Fitting a nanobody to an NYN domain protein

How does a binder grip hydrophobic side chains that lie scattered among charged ones? This site on an NYN domain-containing protein from Puniceicoccales combines helices rich in glutamate and arginine with loops bearing tryptophans, and a nanobody must cover the greasy surfaces without stranding the charges. Every structure and every effect on binding described here comes from computation, with nothing measured.

Target sequence: MTDHLLIDGYNVLHAWPELRRQMKRSVDGARDNLIETVRVIRSVDGLRITLVFDGKGDKPEVEYPGDDNGFAVLFAPAGISADALIEQIVRKAKKPERCQVISRDNLVIESIRAAGGYGYTPDDLADWVRRCEERQTRTIMNQSKSNNKLWKDSNPWDGLES

Starting nanobody: EVQLVESGGGLVQPGGSLRLSCAASGVTSSDNIMGWFRQAPGKGREFVATHVSTSSGSRTNYADSVKGRFTISRDNAGNSVYLQMNSLRAEDTAVYYCLFKNGVSSSGGLRFFYWGQGTQVTVSS

Predicted structure:
Amino acid sequence: MTDHLLIDGYNVLHAWPELRRQMKRSVDGARDNLIETVRVIRSVDGLRITLVFDGKGDKPEVEYPGDDNGFAVLFAPAGISADALIEQIVRKAKKPERCQVISRDNLVIESIRAAGGYGYTPDDLADWVRRCEERQTRTIMNQSKSNNKLWKDSNPWDGLES
Amino acid sequence: EVQLVESGGGLVQPGGSLRLSCAASGVTSSDNIMGWFRQAPGKGREFVATHVSTSSGSRTNYADSVKGRFTISRDNAGNSVYLQMNSLRAEDTAVYYCLFKNGVSSSGGLRFFYWGQGTQVTVSS
């Protein structure tokens, strides 16, 4: 059973047309949008998520949006690409078969599969998010006279403040 | 495609008031979240206020830094949201952005949040 989803963040930002458009206005804003969009997978399926971006610093940096230890945003140090860091994480994992990787680079996907993990595309991720959104919405509509539970304490900026 | 247009920013003295407006177009559901965040030069984005609208009612939330001074409200008919800012302080100086997110998926696409171009608020003597 897989329990860890690793996402090449810029691959997804460039692949999803609305987020690519938003990057032209603000890379940080588009990144925050991606974080909140994939969070539903964390909420519905309970997977650990590591969202990886290229960084500029000397050392890797990690953030935990919403103070959830199961959802990490990892910034690779300068000189190491996000996909190289993801491949390294999967190769060093005790159980690589529990890892699922999102990348638009077919060579990366094949490298992950050769290491024993699963590789999928940004389009596969979008379908996954959509299925989770539908399940979450249907659950709320079935369980309540009101569908406002999803929105009552909802703050779309949770985890966006630095 | 959702589009947001902010207006109402400007220059105001400390203790003054401004009213920001945001009109959303392309809205597909009356269940949604609208709100405001702000960004000052050299600082991160800061939550200001939200208005959550559902078929069962609405709810507002405010950042602690603006409670009692700012009021968010909604025009039910127009998909517009307003931010009444009173007792303005120098630290309220920022670009204010309207935020929108559909609360219920009605078809096809992913439920992204959206923000507008921003409107500058400057509180200075």

Residues are numbered sequentially along each chain, without an antibody numbering scheme. Edited positions belong to the nanobody, and the residues they touch belong to the target. Each variant is made from, and compared with, the working design, meaning the best so far.

1. What follows from T54F/F112R, given that Thr54 in CDR2 rests against target Trp151 and Phe112 in CDR3 nestles among Trp16, Glu18, Leu19, Asn33 and Thr37? The pair is predicted to be strongly deleterious. No reliable binding pose emerges. Putting a charge where a ring met tryptophan and leucine is a likely cause, although the added bulk at position 54 may contribute.

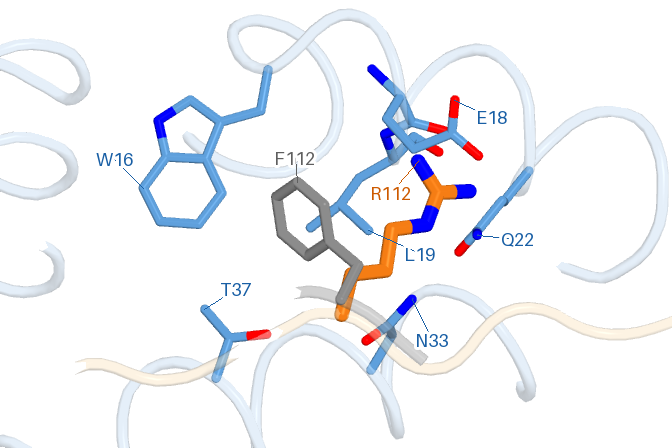
F112R is laid onto the earlier pose, with the old side chain in gray, the new in orange, and target residues including Trp16, Leu19 and Asn33 in blue. These views use one predicted model apiece and draw its polar contacts as dashes; the text goes by what most predictions agree on, which may be fewer bonds.

2. Gly35 in CDR1 has no steady target contact, and Gly103 in CDR3 only grazes Trp151, so what does G35S/G103D do? Predicted affinity is lower. The nanobody cannot be placed with confidence, and the old contacts do not explain why. Serine may crowd the nanobody's own fold, or aspartate may be costly to strip of water.

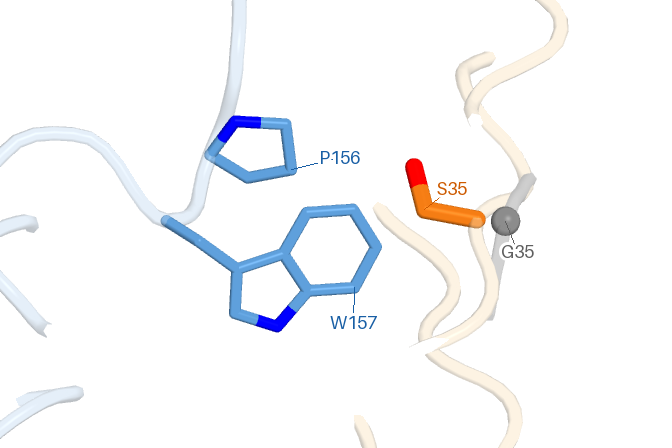
G35S is laid onto the earlier pose near target Pro156 and Trp157.

3. How does I33V/L99I fare, when Ile33 in CDR1 brushes target Trp151 and Ser154, and Leu99 in CDR3 lies against Pro156 and Trp157? The modelled interface deteriorates sharply, leaving no dependable pose. Both side chains remain hydrophobic, which suggests a problem of shape: one loses a carbon, and the other branches closer to the backbone. Their effects cannot be separated here.

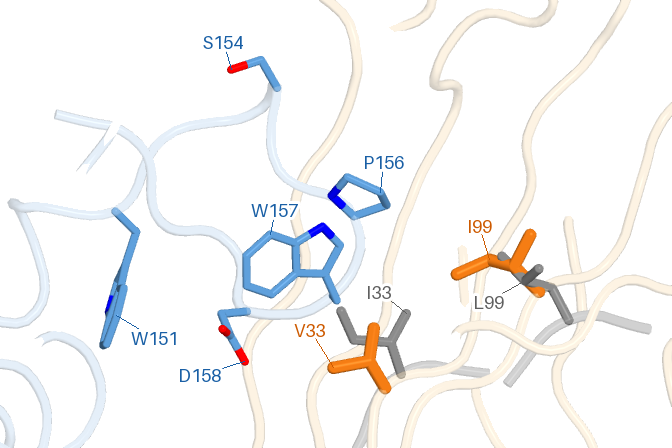
I33V/L99I is shown with target Trp151, Ser154, Pro156 and Trp157.

4. What about R59M/G103L, where Arg59 in CDR2 just reaches target Lys152 and Gly103 skims Trp151? The pair is predicted to be beneficial and enters the working design. The pose shifts, with Met59 meeting Asn148 and Trp151, while Leu103 covers Ile140 and forms a backbone hydrogen bond to Thr137. Nanobody Phe47 gains target Glu161 and nanobody Thr54 gains Met141, as contacts with target Gln22 and Asp28 are lost. Added hydrophobic packing probably helps, though this variant alone cannot say which edit matters.

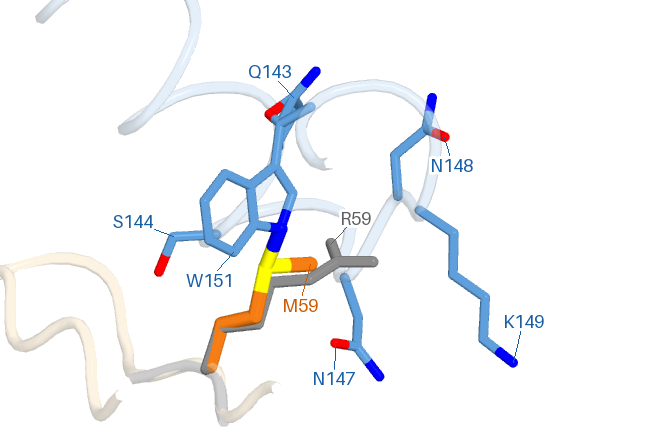
R59M is shown near target Asn148 and Trp151, with the old binder laid onto the new pose.

5. Arg111 in CDR3 holds target Glu133 through a salt bridge, packing and hydrogen bonds, and also hydrogen-bonds to Thr137. What does R111F bring? Predicted affinity is much lower, and no trustworthy pose remains. Phenylalanine gives up the polar side-chain contacts, and its broad, rigid ring may fit poorly where a flexible chain lay along the helix.

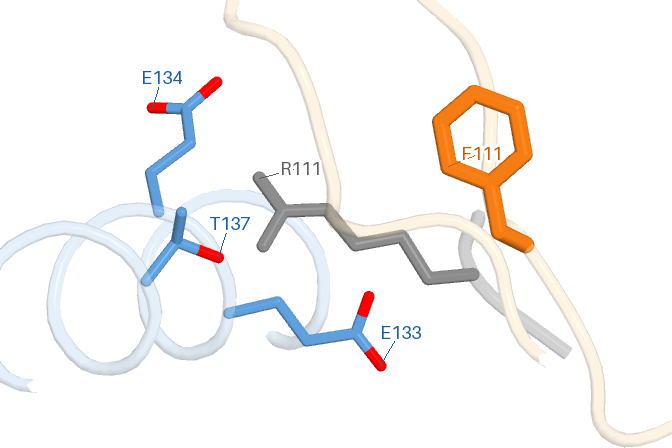
R111F is shown beside target Glu133, Glu134 and Thr137.

6. And G57Y/R111N, which enlarges a CDR2 glycine lightly touching target Ser144 and shortens the arginine engaged with Glu133 and Thr137? This variant is predicted to be strongly deleterious. Tyr57 leans on Ser144, but Asn111 keeps only the backbone hydrogen bond to Glu133. Nanobody Lys101 takes over the salt bridge, while Leu103 loses target Ile140 and Phe112 loses target Asn33. Asparagine may be too short and polar to pack along Glu133, though the tyrosine could share responsibility.

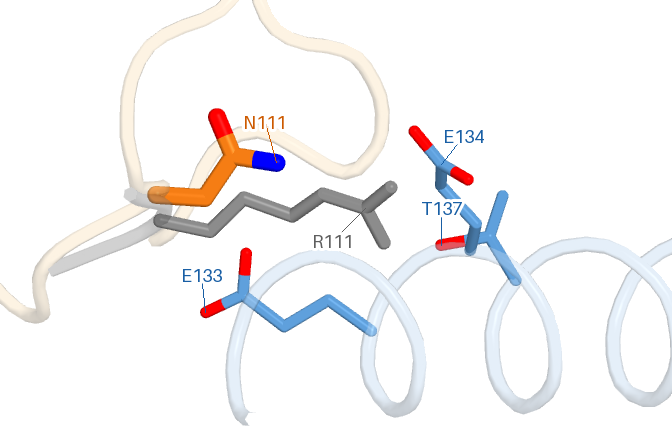
R111N is shown beside target Glu133, Glu134 and Thr137.

7. In CDR2, Ser56 sits against target Lys145 and Ser58 grazes Ser144. What happens when S56A/S58G removes both hydroxyls? The change is predicted to be neutral, and the working design stays. Neither new residue keeps a steady contact. The pose shifts, losing packing on target Ile140 and Met141 but gaining, among other contacts, a salt bridge from nanobody Glu1 to target Arg21. The gains and losses may roughly cancel.

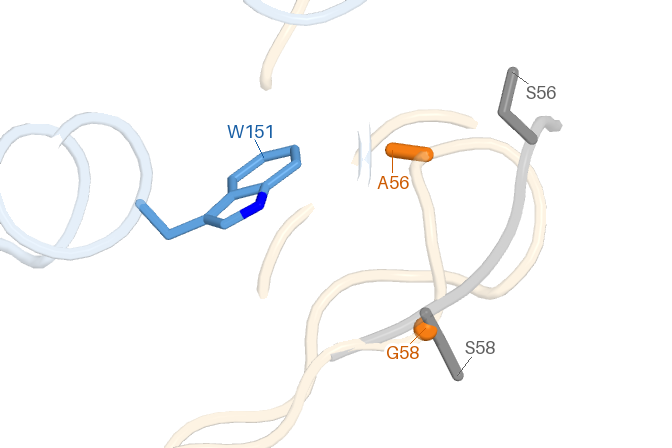
S56A/S58G is shown with target Trp151, with the old binder laid onto the new pose.

8. Met59 lies against target Asn148 and Trp151, so how does a ring serve there in M59Y? Predicted affinity is about the same, and methionine is retained. Tyr59 keeps both partners, adds Lys152 and hydrogen-bonds to the backbone of Trp151. Elsewhere, contacts with target Gln22 return while packing on Glu161 and Ile140 disappears. A locally richer interface can apparently be offset by changes some distance away.

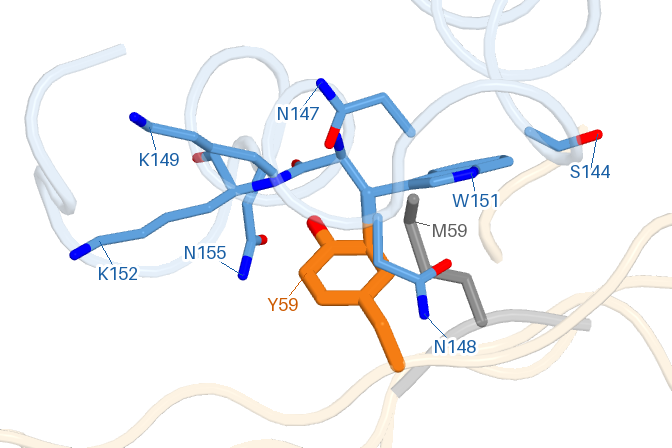
M59Y is shown among target residues including Asn148, Trp151 and Lys152.

9. What if M59R returns that methionine, still on target Asn148 and Trp151, to the original arginine? The reversal is predicted to be neutral and is not carried forward. Arg59 packs against Asn148 and hydrogen-bonds to it, so this position seems to accept various long side chains. Because this variant differs from the start only by G103L, it points to Leu103 as the source of the gain in variant 4.

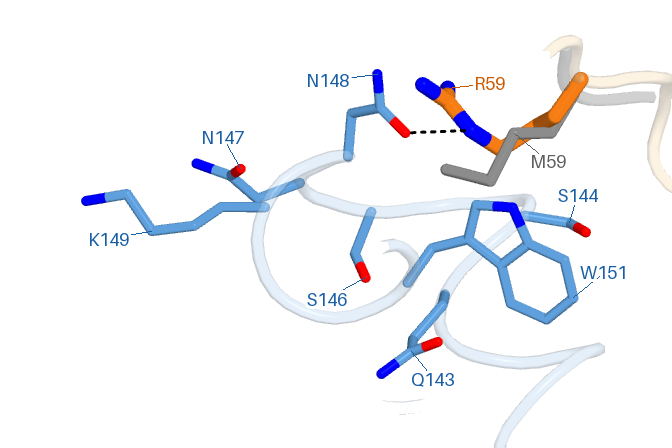
M59R is shown among target residues including Asn148, Lys149 and Trp151.

10. Leu103 contacts target Thr137 and Ile140, and Phe112 occupies the pocket around Trp16 and Leu19. Where does L103I/F112V lead? The modelled interface deteriorates greatly, and the complex has no convincing arrangement. Valine is probably too small to replace the ring, although isoleucine's branching could also disturb position 103. Both variants that replace Phe112 have fared badly, but each carried a second edit.

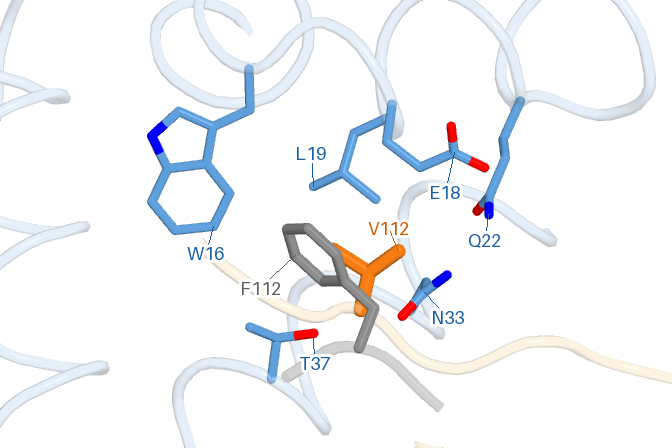
F112V is shown with target Trp16, Glu18, Leu19, Asn33 and Thr37.

11. What comes of R111L, which puts leucine in place of the arginine that salt-bridges to target Glu133 and hydrogen-bonds to Thr137? Predicted affinity is higher, and the edit joins the working design. Leu111 preserves the backbone hydrogen bond and the packing on Glu133. In CDR2, Thr50, Thr54 and Met59 gain contacts with target Trp151, Ser144 and Gln143, respectively. The salt bridge is therefore dispensable in the model. The likely preference is for an aliphatic chain lying along the glutamate's carbons, which arginine and leucine offer more readily than phenylalanine or asparagine.

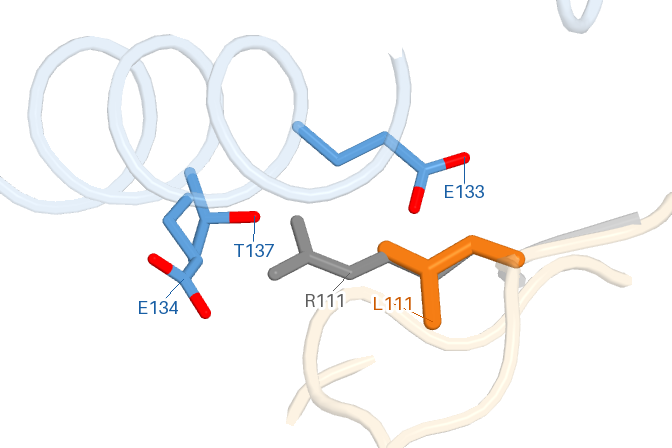
R111L is shown beside target Glu133, Glu134 and Thr137.

12. Leu99 now rests on target Trp157. What is the effect of L99N, which substitutes a polar side chain of similar size? Predicted affinity hardly changes, so leucine stays. Asn99 makes only glancing contact with Trp157 and Leu160, suggesting that packing here contributes little. The loss in variant 3 may instead reflect isoleucine's branching or the edit at position 33, though that was an earlier design.

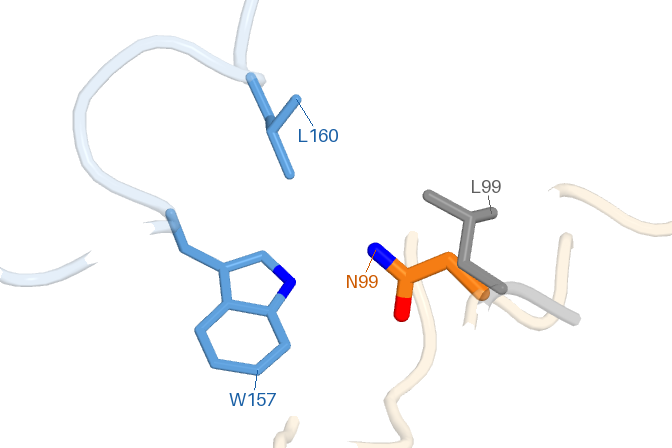
L99N is shown with target Trp157 and Leu160.

13. How does the design respond to L103N/L110H, when Leu103 engages target Thr137 and Ile140, and Leu110, also in CDR3, sits among Trp16, Ala126, Val129 and Arg130? The pair is predicted to be highly deleterious. No pose can be assigned reliably. Both edits bring polar groups to largely nonpolar contacts, where they would probably shed water without finding new partners. Either or both could be responsible.

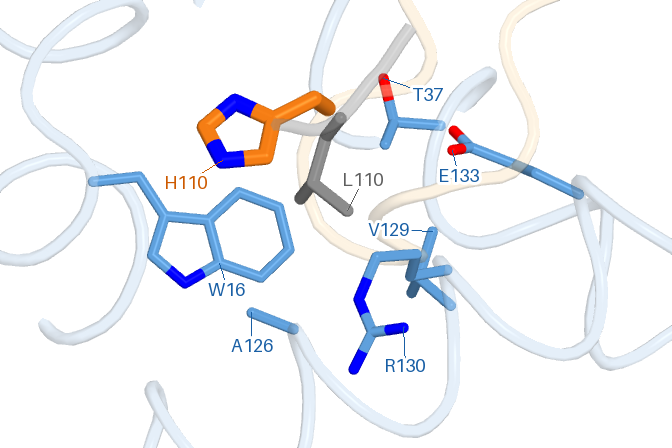
L110H is laid onto the earlier pose among target Trp16, Ala126, Val129 and Arg130.

14. Ser56 touches target Lys145, and Lys101 in CDR3 scarcely reaches Gln136. What does S56Y/K101R do? The modelled interface improves, and both edits pass into the working design. Tyr56 spreads across Met141, Ser144 and Lys145, while Arg101 hydrogen-bonds to Gln136. The ring plausibly covers more of the helix and the guanidinium group offers better reach, but neither edit can be credited alone.

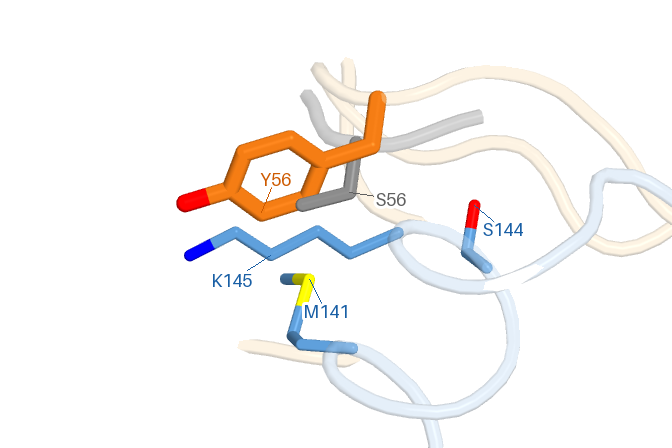
S56Y is shown against target Met141, Ser144 and Lys145.

15. What results from S58G/R101Y, with Ser58 now brushing target Asn148 and Lys149, and Arg101 bonded to Gln136? Predicted affinity is far lower, so the working design stands. Gly58 has no steady contact, and Tyr101 trades the hydrogen bond for packing on Trp157. Nanobody Thr50 and Thr60 lose their hold on target Trp151, and Tyr56 loses target Ser144. Since S58G was tolerated in variant 7, the tyrosine is the likelier cause, although neither edit was tried alone.

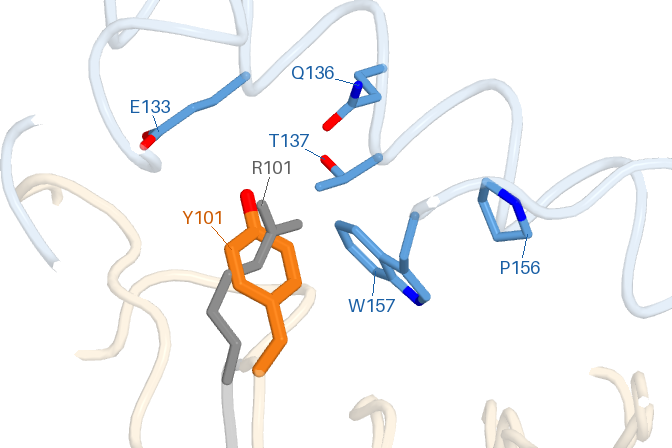
R101Y is shown with target Glu133, Gln136, Thr137, Pro156 and Trp157.

The best design overall is variant 14, which carries S56Y/R59M/K101R/G103L/R111L. Its modelled interface is confidently placed and greatly improved over the start.

Final sequence: EVQLVESGGGLVQPGGSLRLSCAASGVTSSDNIMGWFRQAPGKGREFVATHVSTSYGSMTNYADSVKGRFTISRDNAGNSVYLQMNSLRAEDTAVYYCLFRNLVSSSGGLLFFYWGQGTQVTVSS

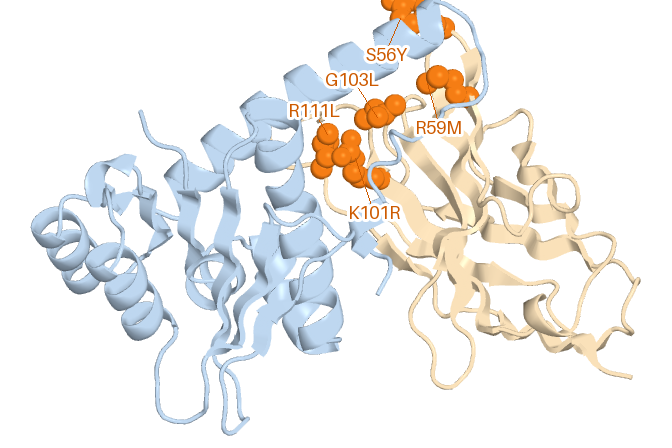
The final complex is shown with the target in pale blue, the nanobody in pale orange, and the side chains that differ from the start as orange spheres.

So what does this target want from a binder? The predictions favor a hydrophobic CDR3, with an aromatic ring at 112 beside target Trp16 and Leu19, and leucines at 110 against Ala126 and Val129, at 111 along Glu133, and at 103 on Ile140. They also favor, as a pair, tyrosine at 56 across target Met141, Ser144 and Lys145 and arginine at 101 bonded to Gln136. Around these, nanobody Ile33, Phe37, Thr50 and Val52 hold the target loop bearing Trp151 and Trp157. Nanobody position 59 accepts methionine, arginine or tyrosine, and 99 accepts leucine or asparagine.

The predictions disfavor phenylalanine at 111. With less certainty, because the edits came in pairs, they also argue against a small or charged residue at 112, polar residues at 103 and 110, asparagine at 111 and tyrosine at 101. Even on this highly charged surface, they favor well-fitted nonpolar packing supported by backbone hydrogen bonds.